The target is the twitching motility protein PilT from Nostocales.

Target sequence: MGIIDAIQGNRVYLDTNIWIYALEGYPEYFQDLTQLFQRITQGDLTAVTSELSLAEALVKPFQNQNLRQQQIYKQFISNSKNLSVISISRDILIEASQLRANVNIKLPDAIHAATAKLTLCSTFLTNDKRFQSVPNISVVLLSQTYSP

Starting binder: DDKKELAKEALEEIKDFLKKGGKKLDRDVVYPGFQDFLLVLFVISDDDDDDAKKFFRKELRDIKKEIEKLAKDDKKVFKKAIKELEKALD

Predicted structure:
């Protein structure tokens, strides 16, 4: 089954690697991510991510002096009709600290999880298995929905 | 604006990629052609401009012609992508 069948509810959190796979055009995820973003753009799904995703994605294009990829990330990881890019607030940082007290995840991952929790995302889309240990988040692993 | 400029550049890169056969798939290498389809999808879906949609429909017809020249496995992937772009234009 594809990624669409695995997503529960109508609000999905996208972690940084989802953006990298989509906006750098990874072939193995192309079909699934095309379907995902089509549903977001049509309004069938609302997507949420963090400004942290932009910061993490920009590192490689900055290192490689790839101005086009820098512009792509800046332009497409931004607030739009069905996509919310959430600032890292004090409340998110406090929630991330509480998650780290109970779950063995690093601070950046905890910020993603906290953002998804505080924005009431029904699904957390990632390829990092460590998010499966976070309580009260429905994690979908992109690699487990891949259709060769 | 900047998104539309990126989408127009993406359409040209898709055409160039497809004319070269579109078969240079390496799992460790990012392919501009795949990135470019998603960029066009974002712009088409976010744009309420009927003239822009008409322009993209015309460009998609040319791209479909080039997709038919691809090897079987690549053709299948890009046909699915073009179908999603056509849905966004409705």
């Amino acid at each position: 089954m594809g990624i669409i069948d695995a997503i529960q509810g109508n609000r999905v959190y996208l972690d940084t690697n989802i953006w990298i796979y989509a906006l750098e055009g990874y072939p193995e995820y192309f079909q699934d991510l095309t379907q995902l973003f089509q549903r977001i753009t049509q309004g069938d799904l609302t997507a949420v991510t963090s400004e942290l995703s932009l910061a993490e994605a920009l590192v490689k294009p900055f290192q490689n002096q790839n101005l086009r990829q820098q512009q792509i990330y800046k332009q497409f990881i931004s607030n739009s009709k069905n996509l919310s890019v959430i600032s890292i607030s004090r409340d998110i940082l406090i929630e991330a600290s509480q998650l780290r007290a109970n779950v063995n995840i690093k601070l950046p991952d905890a910020i993603h999880a906290a953002t998804a929790k505080l924005t009431l995302c029904s699904t957390f889309l990632t390829n990092d298995k460590r998010f499966q240990s976070v309580p009260n988040i429905s994690v979908v692993l992109l690699s487990q929905t891949y259709s060769p | 604006d900047d998104k539309k400029e990126l989408a127009k550049e993406a359409l040209e890169e898709i055409k160039d990629f497809l004319k070269k056969g579109g078969k240079k798939l390496d799992r460790d290498v990012v392919y501009p052609g795949f990135q470019d389809f998603l960029l066009v999808l974002f712009v088409i879906s976010d744009d309420d401009d009927d003239d822009a949609k008409k322009f993209f429909r015309k460009e998609l017809r040319d791209i479909k012609k080039e997709i038919e020249k691809l090897a079987k496995d690549d053709k299948k992937v890009f046909k699915k992508a073009i179908k999603e772009l056509e849905k966004a234009l409705d």

All structures and outcomes here are computational predictions, untested by experiment.

The first step gives the binder tyrosine in place of Leu39, which rests on target Ile72 and Phe76, and leucine in place of Phe42, which meets target Leu23, Phe37 and Phe76. Predicted affinity falls, and the model cannot place the binder reliably. This greasy patch may suit neither an added hydroxyl nor the loss of a ring.

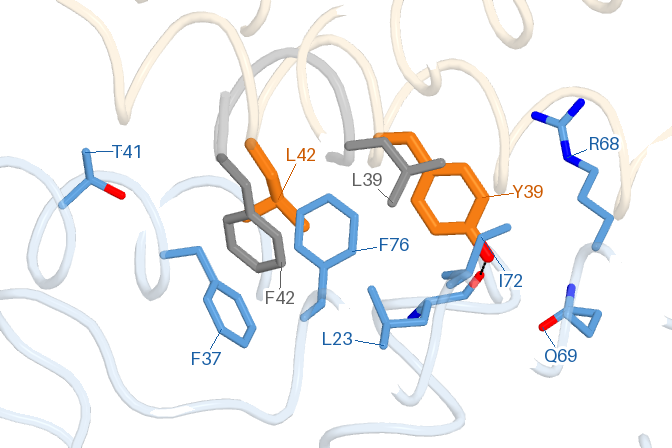
Leucine in place of Phe42 and tyrosine in place of Leu39, near target Leu23, Phe37, Ile72 and Phe76, with old side chains gray, new ones orange and target residues blue. Here and below, any dashes link polar atoms that lie close in one sampled model; the description keeps to bonds found in a majority of the models.

Next come aspartate in place of Glu13, salt-bridged to target Arg68, and methionine in place of Tyr31, which touches target Pro27. Predicted affinity rises sharply, and both changes enter the parent sequence. Asp13 only grazes Arg68, while Met31 lies along the target loop from Glu24 to Pro27. A flexible chain probably follows this loop better than a rigid ring, though neither change is tried alone.

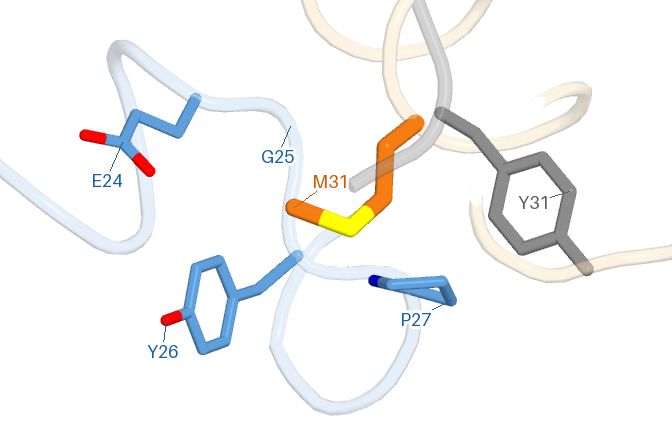
Methionine in place of Tyr31, beside target Glu24, Gly25, Tyr26 and Pro27.

Phenylalanine in place of Leu6, which contacts target Gln71 and Ile72, is paired with proline in place of Arg27, the salt-bridge partner of target Glu28. The result is a steep fall in predicted affinity, with no dependable binding arrangement. Proline removes the charge and may distort the binder's second helix, while the ring may crowd its site.

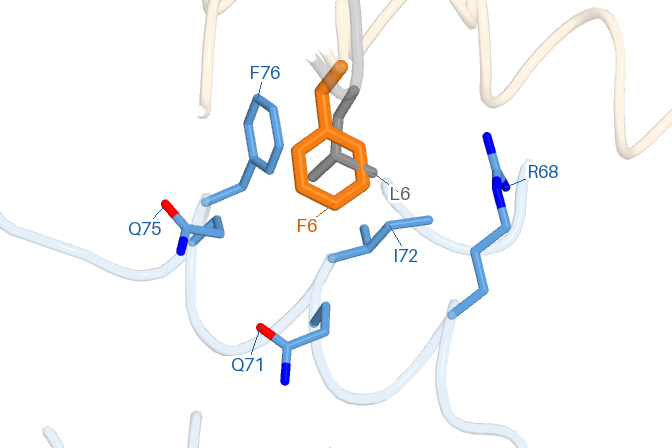
Phenylalanine in place of Leu6, near target Gln71, Ile72, Gln75 and Phe76.

The following step puts tyrosine in place of Phe42, set against target Leu23, Phe37 and Phe76, and proline in place of Ala88, which brushes target Gln38 and Thr41. Predicted affinity falls far, and the binder's position becomes uncertain. A buried hydroxyl or a disrupted helix end could be responsible.

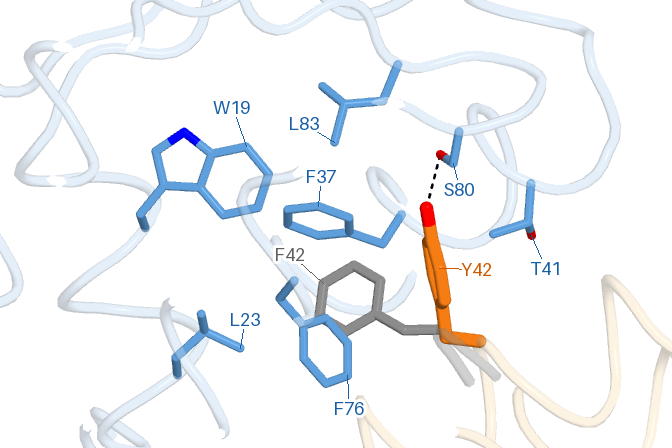
Tyrosine in place of Phe42, among target Trp19, Leu23, Phe37 and Phe76.

Binder Glu9 forms a salt bridge with target Arg68, and binder Gln35 hydrogen-bonds to target Gln69 and the backbone of target Leu23. With asparagine in place of Glu9 and lysine in place of Gln35, predicted affinity falls heavily. No reliable complex emerges, perhaps because a negative charge is removed and a positive one added near the arginine.

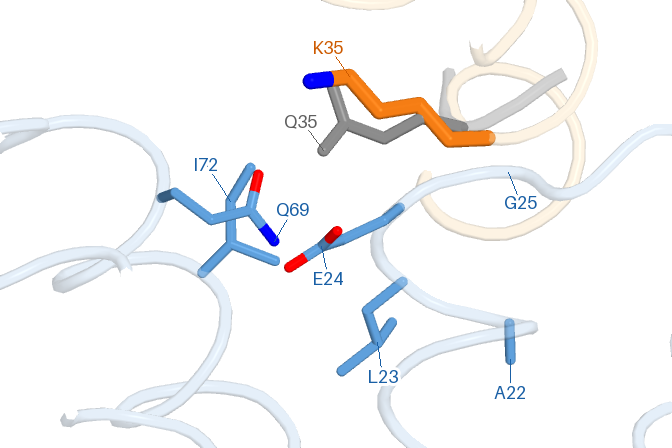
Lysine in place of Gln35, near target Leu23, Gln69 and Ile72.

Glutamine in place of Met31, on the target's Glu24 to Pro27 loop, accompanies asparagine in place of Leu41, which touches target Thr34, Phe37 and Gln38. A large fall in predicted affinity follows. Gln31 hydrogen-bonds to the Glu24 backbone, and Asn41 bonds to Gln38 but leaves target Phe37. The new bonds apparently fail to repay the lost hydrophobic burial.

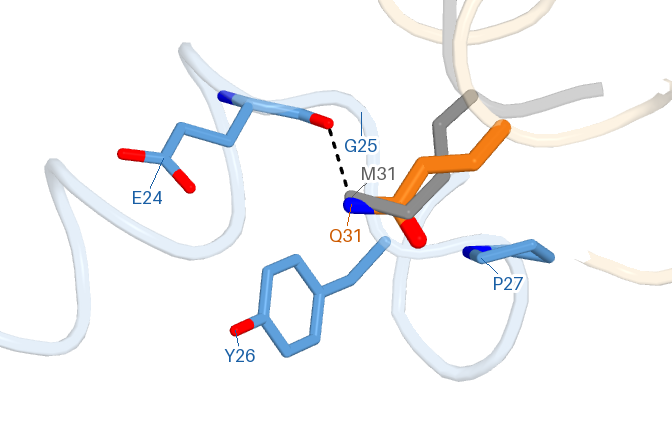
Glutamine in place of Met31, along target Glu24 to Pro27.

Another step uses leucine in place of binder Gln35, with its bonds to target Leu23 and Gln69, and lysine in place of Leu39, on target Ile72 and Phe76. Predicted affinity falls steeply, and the model settles on no clear placement. The pair likely mismatches both sites, offering hydrocarbon to polar partners and charge to an oily surface.

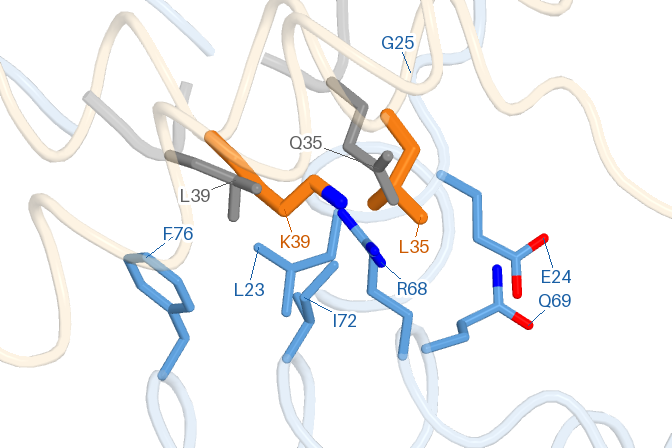
Leucine in place of Gln35 and lysine in place of Leu39, near target Leu23, Gln69, Ile72 and Phe76.

Threonine in place of Leu38, which meets target Ala22, Phe30 and Thr34, comes with glutamine in place of Ser45, next to target Thr41. Here predicted affinity falls a long way. Thr38 scarcely reaches Ala22 and Phe30, and Gln45 shifts to target Gln38. The short threonine probably leaves a hydrophobic space underfilled.

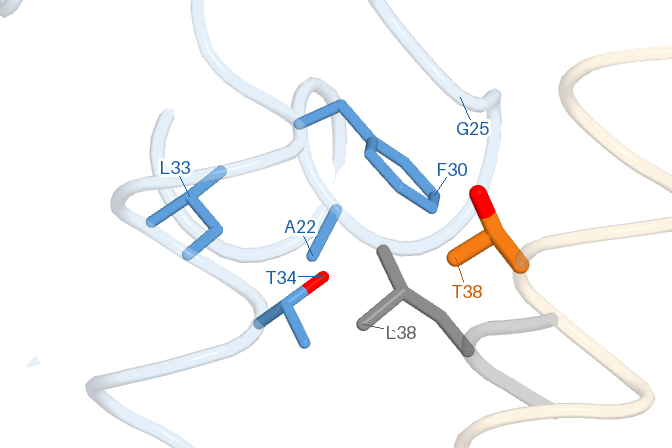
Threonine in place of Leu38, near target Ala22, Phe30 and Thr34.

The binder next takes tyrosine in place of Lys3, which lies on target Gln75 and Phe76, and phenylalanine in place of Leu41, on target Thr34, Phe37 and Gln38. The fall in predicted affinity is large and the arrangement unresolved. Either ring may be too bulky for its site.

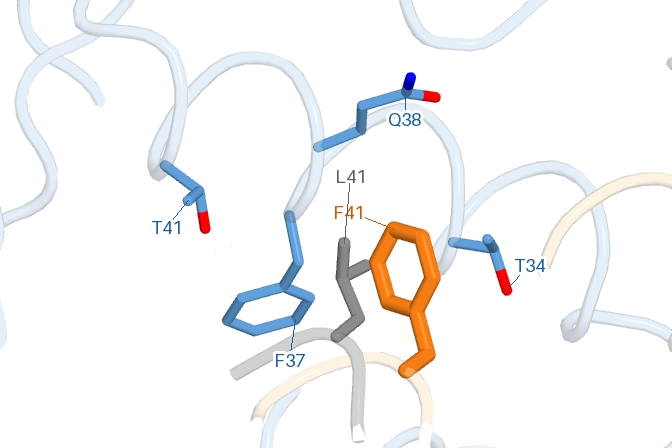
Phenylalanine in place of Leu41, near target Thr34, Phe37, Gln38 and Thr41.

With leucine in place of Lys3, beside target Gln75 and Phe76, and lysine in place of Ala88, at the edge of target Gln38 and Thr41, predicted affinity falls sharply. The binder again lacks a trustworthy position. Position 3 may need a long, basic side chain, or position 88 a small one.

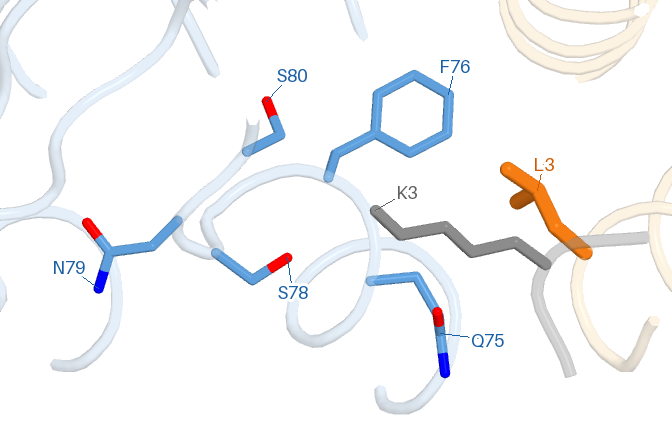
Leucine in place of Lys3, near target Gln75 and Phe76.

Arginine in place of Lys3, on target Gln75 and Phe76, is combined with methionine in place of Phe34, on target Gly25, Pro27 and Phe30. Predicted affinity rises, and this becomes the parent sequence. Both residues keep the same partners, while binder Arg27 gains contact with target Pro27 and binder Phe78 with target Phe30. Methionine may let its neighbors settle closer, though arginine could also contribute.

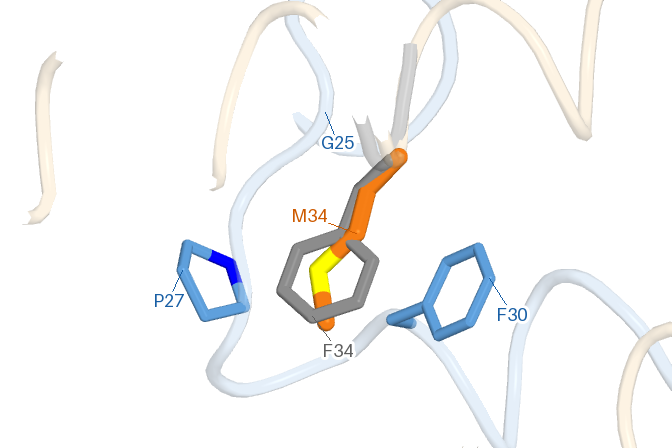
Methionine in place of Phe34, against target Gly25, Pro27 and Phe30.

The next changes are methionine in place of Leu38, now touching target Phe30, and isoleucine in place of Glu84, which lies against target Thr34, Gln35 and Gln38. Predicted affinity falls markedly. Met38 reaches target Ala22, Phe30, Leu33 and Thr34, but Ile84 hardly meets the target, and binder Val77 and Phe78 leave Phe30. A short, branched residue at 84 may poorly support the fourth helix against this polar surface.

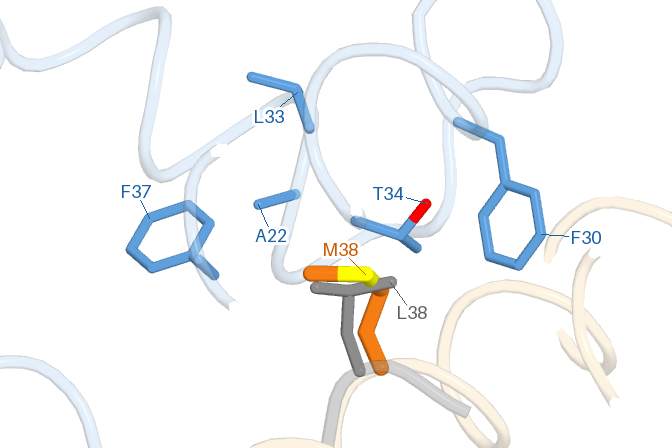
Methionine in place of Leu38, near target Ala22, Phe30, Leu33 and Thr34.

Methionine in place of Leu38, on target Phe30, is then paired with isoleucine in place of Asp2, on target Gln75. Predicted affinity rises, and the parent sequence takes both. Met38 contacts target Ala22, Leu33, Thr34 and Phe37, Ile2 spans target Gln71 and Gln75, and binder Arg3 gains a hydrogen bond to the Gln75 backbone. Methionine is evidently acceptable here, which points to Ile84 in the preceding loss, but the gain could come from either change.

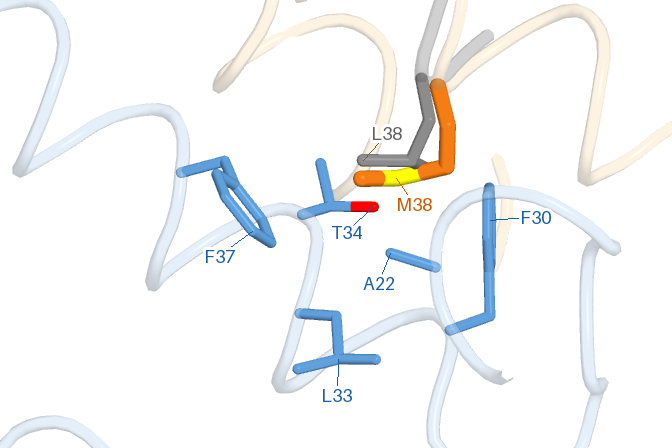
Methionine in place of Leu38, near target Ala22, Leu33, Thr34 and Phe37.

Tyrosine in place of Leu41, on target Thr34, Phe37 and Gln38, comes with arginine in place of Lys83, which has no lasting target contact. Predicted affinity falls substantially. Tyr41 hydrogen-bonds to the backbone of Thr34 and Gln38, but both it and binder Met38 lose target Phe37. Since Arg83 also stays clear of the target, the tyrosine is the likelier cause.

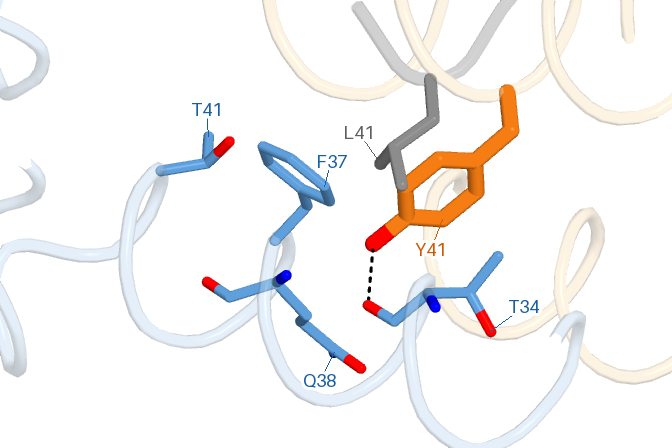
Tyrosine in place of Leu41, near target Thr34, Phe37 and Gln38.

The same tyrosine in place of Leu41 is tried with glycine in place of binder Gln35, the partner of target Leu23 and Gln69. There is a large fall in predicted affinity. Tyr41 again misses target Phe37, Gly35 cannot make the side-chain hydrogen bonds, and binder Met31 loses part of the target loop. Both changes plausibly loosen the second helix's fit.

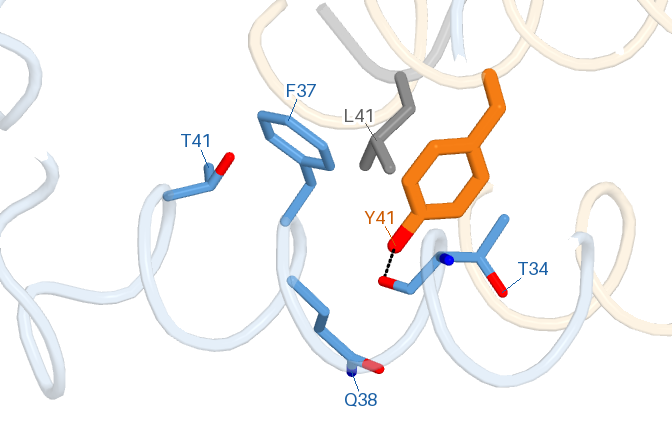
Tyrosine in place of Leu41, beside target Thr34, Phe37, Gln38 and Thr41.

Threonine in place of Met31, along target Glu24 to Pro27, joins isoleucine in place of Phe42, which now meets target Trp19, Leu23, Phe37 and Phe76. Predicted affinity falls considerably. Thr31 retains only Gly25, and Ile42 only Phe37 and Phe76. Both seem too short to cover their sites.

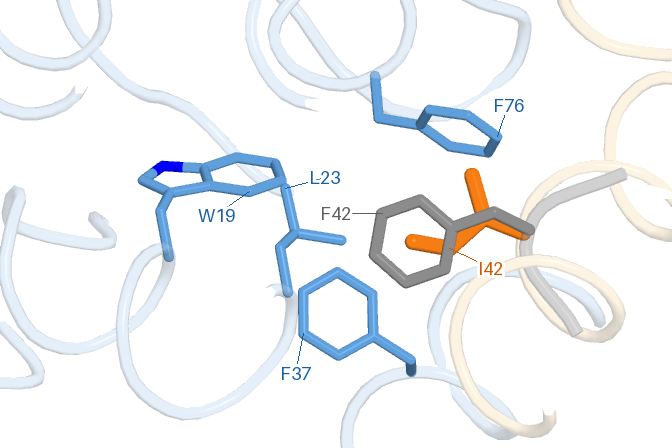
Isoleucine in place of Phe42, near target Trp19, Leu23, Phe37 and Phe76.

Binder Arg27 touches target Pro27 and pairs with target Glu28, while binder Phe37 rests on target Phe30. Given glutamate in place of each, predicted affinity falls sharply. Glu27 makes no stable contact, probably repelled by Glu28, and Glu37 stays on Phe30, where a charge is likely a poor substitute for a ring.

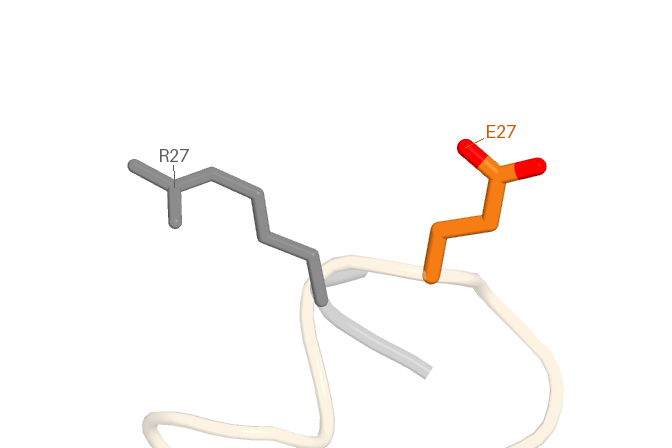
Glutamate in place of Arg27, with the old binder overlaid on the new pose and no target residue near enough to draw.

The best design carries Ile2, Arg3, Asp13, Met31, Met34 and Met38. Its interface is modelled with confidence, and its predicted affinity is far above that of the starting binder.

Final binder: DIRKELAKEALEDIKDFLKKGGKKLDRDVVMPGMQDFMLVLFVISDDDDDDAKKFFRKELRDIKKEIEKLAKDDKKVFKKAIKELEKALD

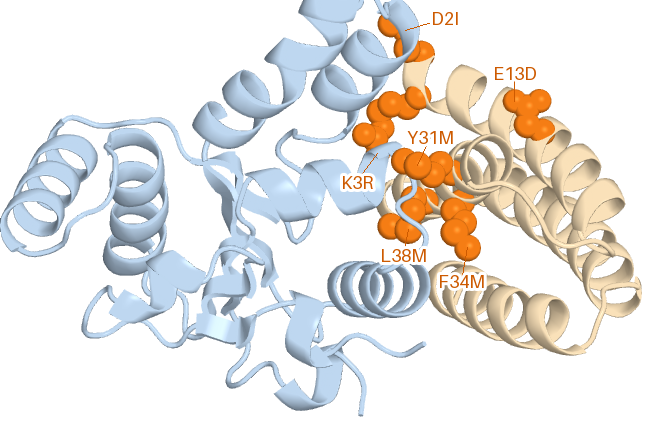
The final complex, with the target pale blue, the binder pale orange and the changed side chains as orange spheres.

Although every change is tested in a pair, the predictions consistently favor a hydrophobic face on the binder's second helix. It has phenylalanine at 42 against target Trp19, Leu23, Phe37 and Phe76, with leucines at 39 and 41 alongside and phenylalanine at 37 on target Phe30. Flexible methionines suit 31 and 34, along the target loop around Pro27, and 38, beside target Ala22 and Leu33.

Around this core, they favor binder Gln35 for bonds to the target's Leu23 backbone and Gln69, Glu9 opposite target Arg68, and Arg27 opposite target Glu28. Binder Ile2 and Arg3 suit the surface at target Gln75, and Glu84 the polar patch at target Gln38. They disfavor shortened or polar core residues, rings at 39 or 41, prolines in the contacting helices, and like charges placed face to face.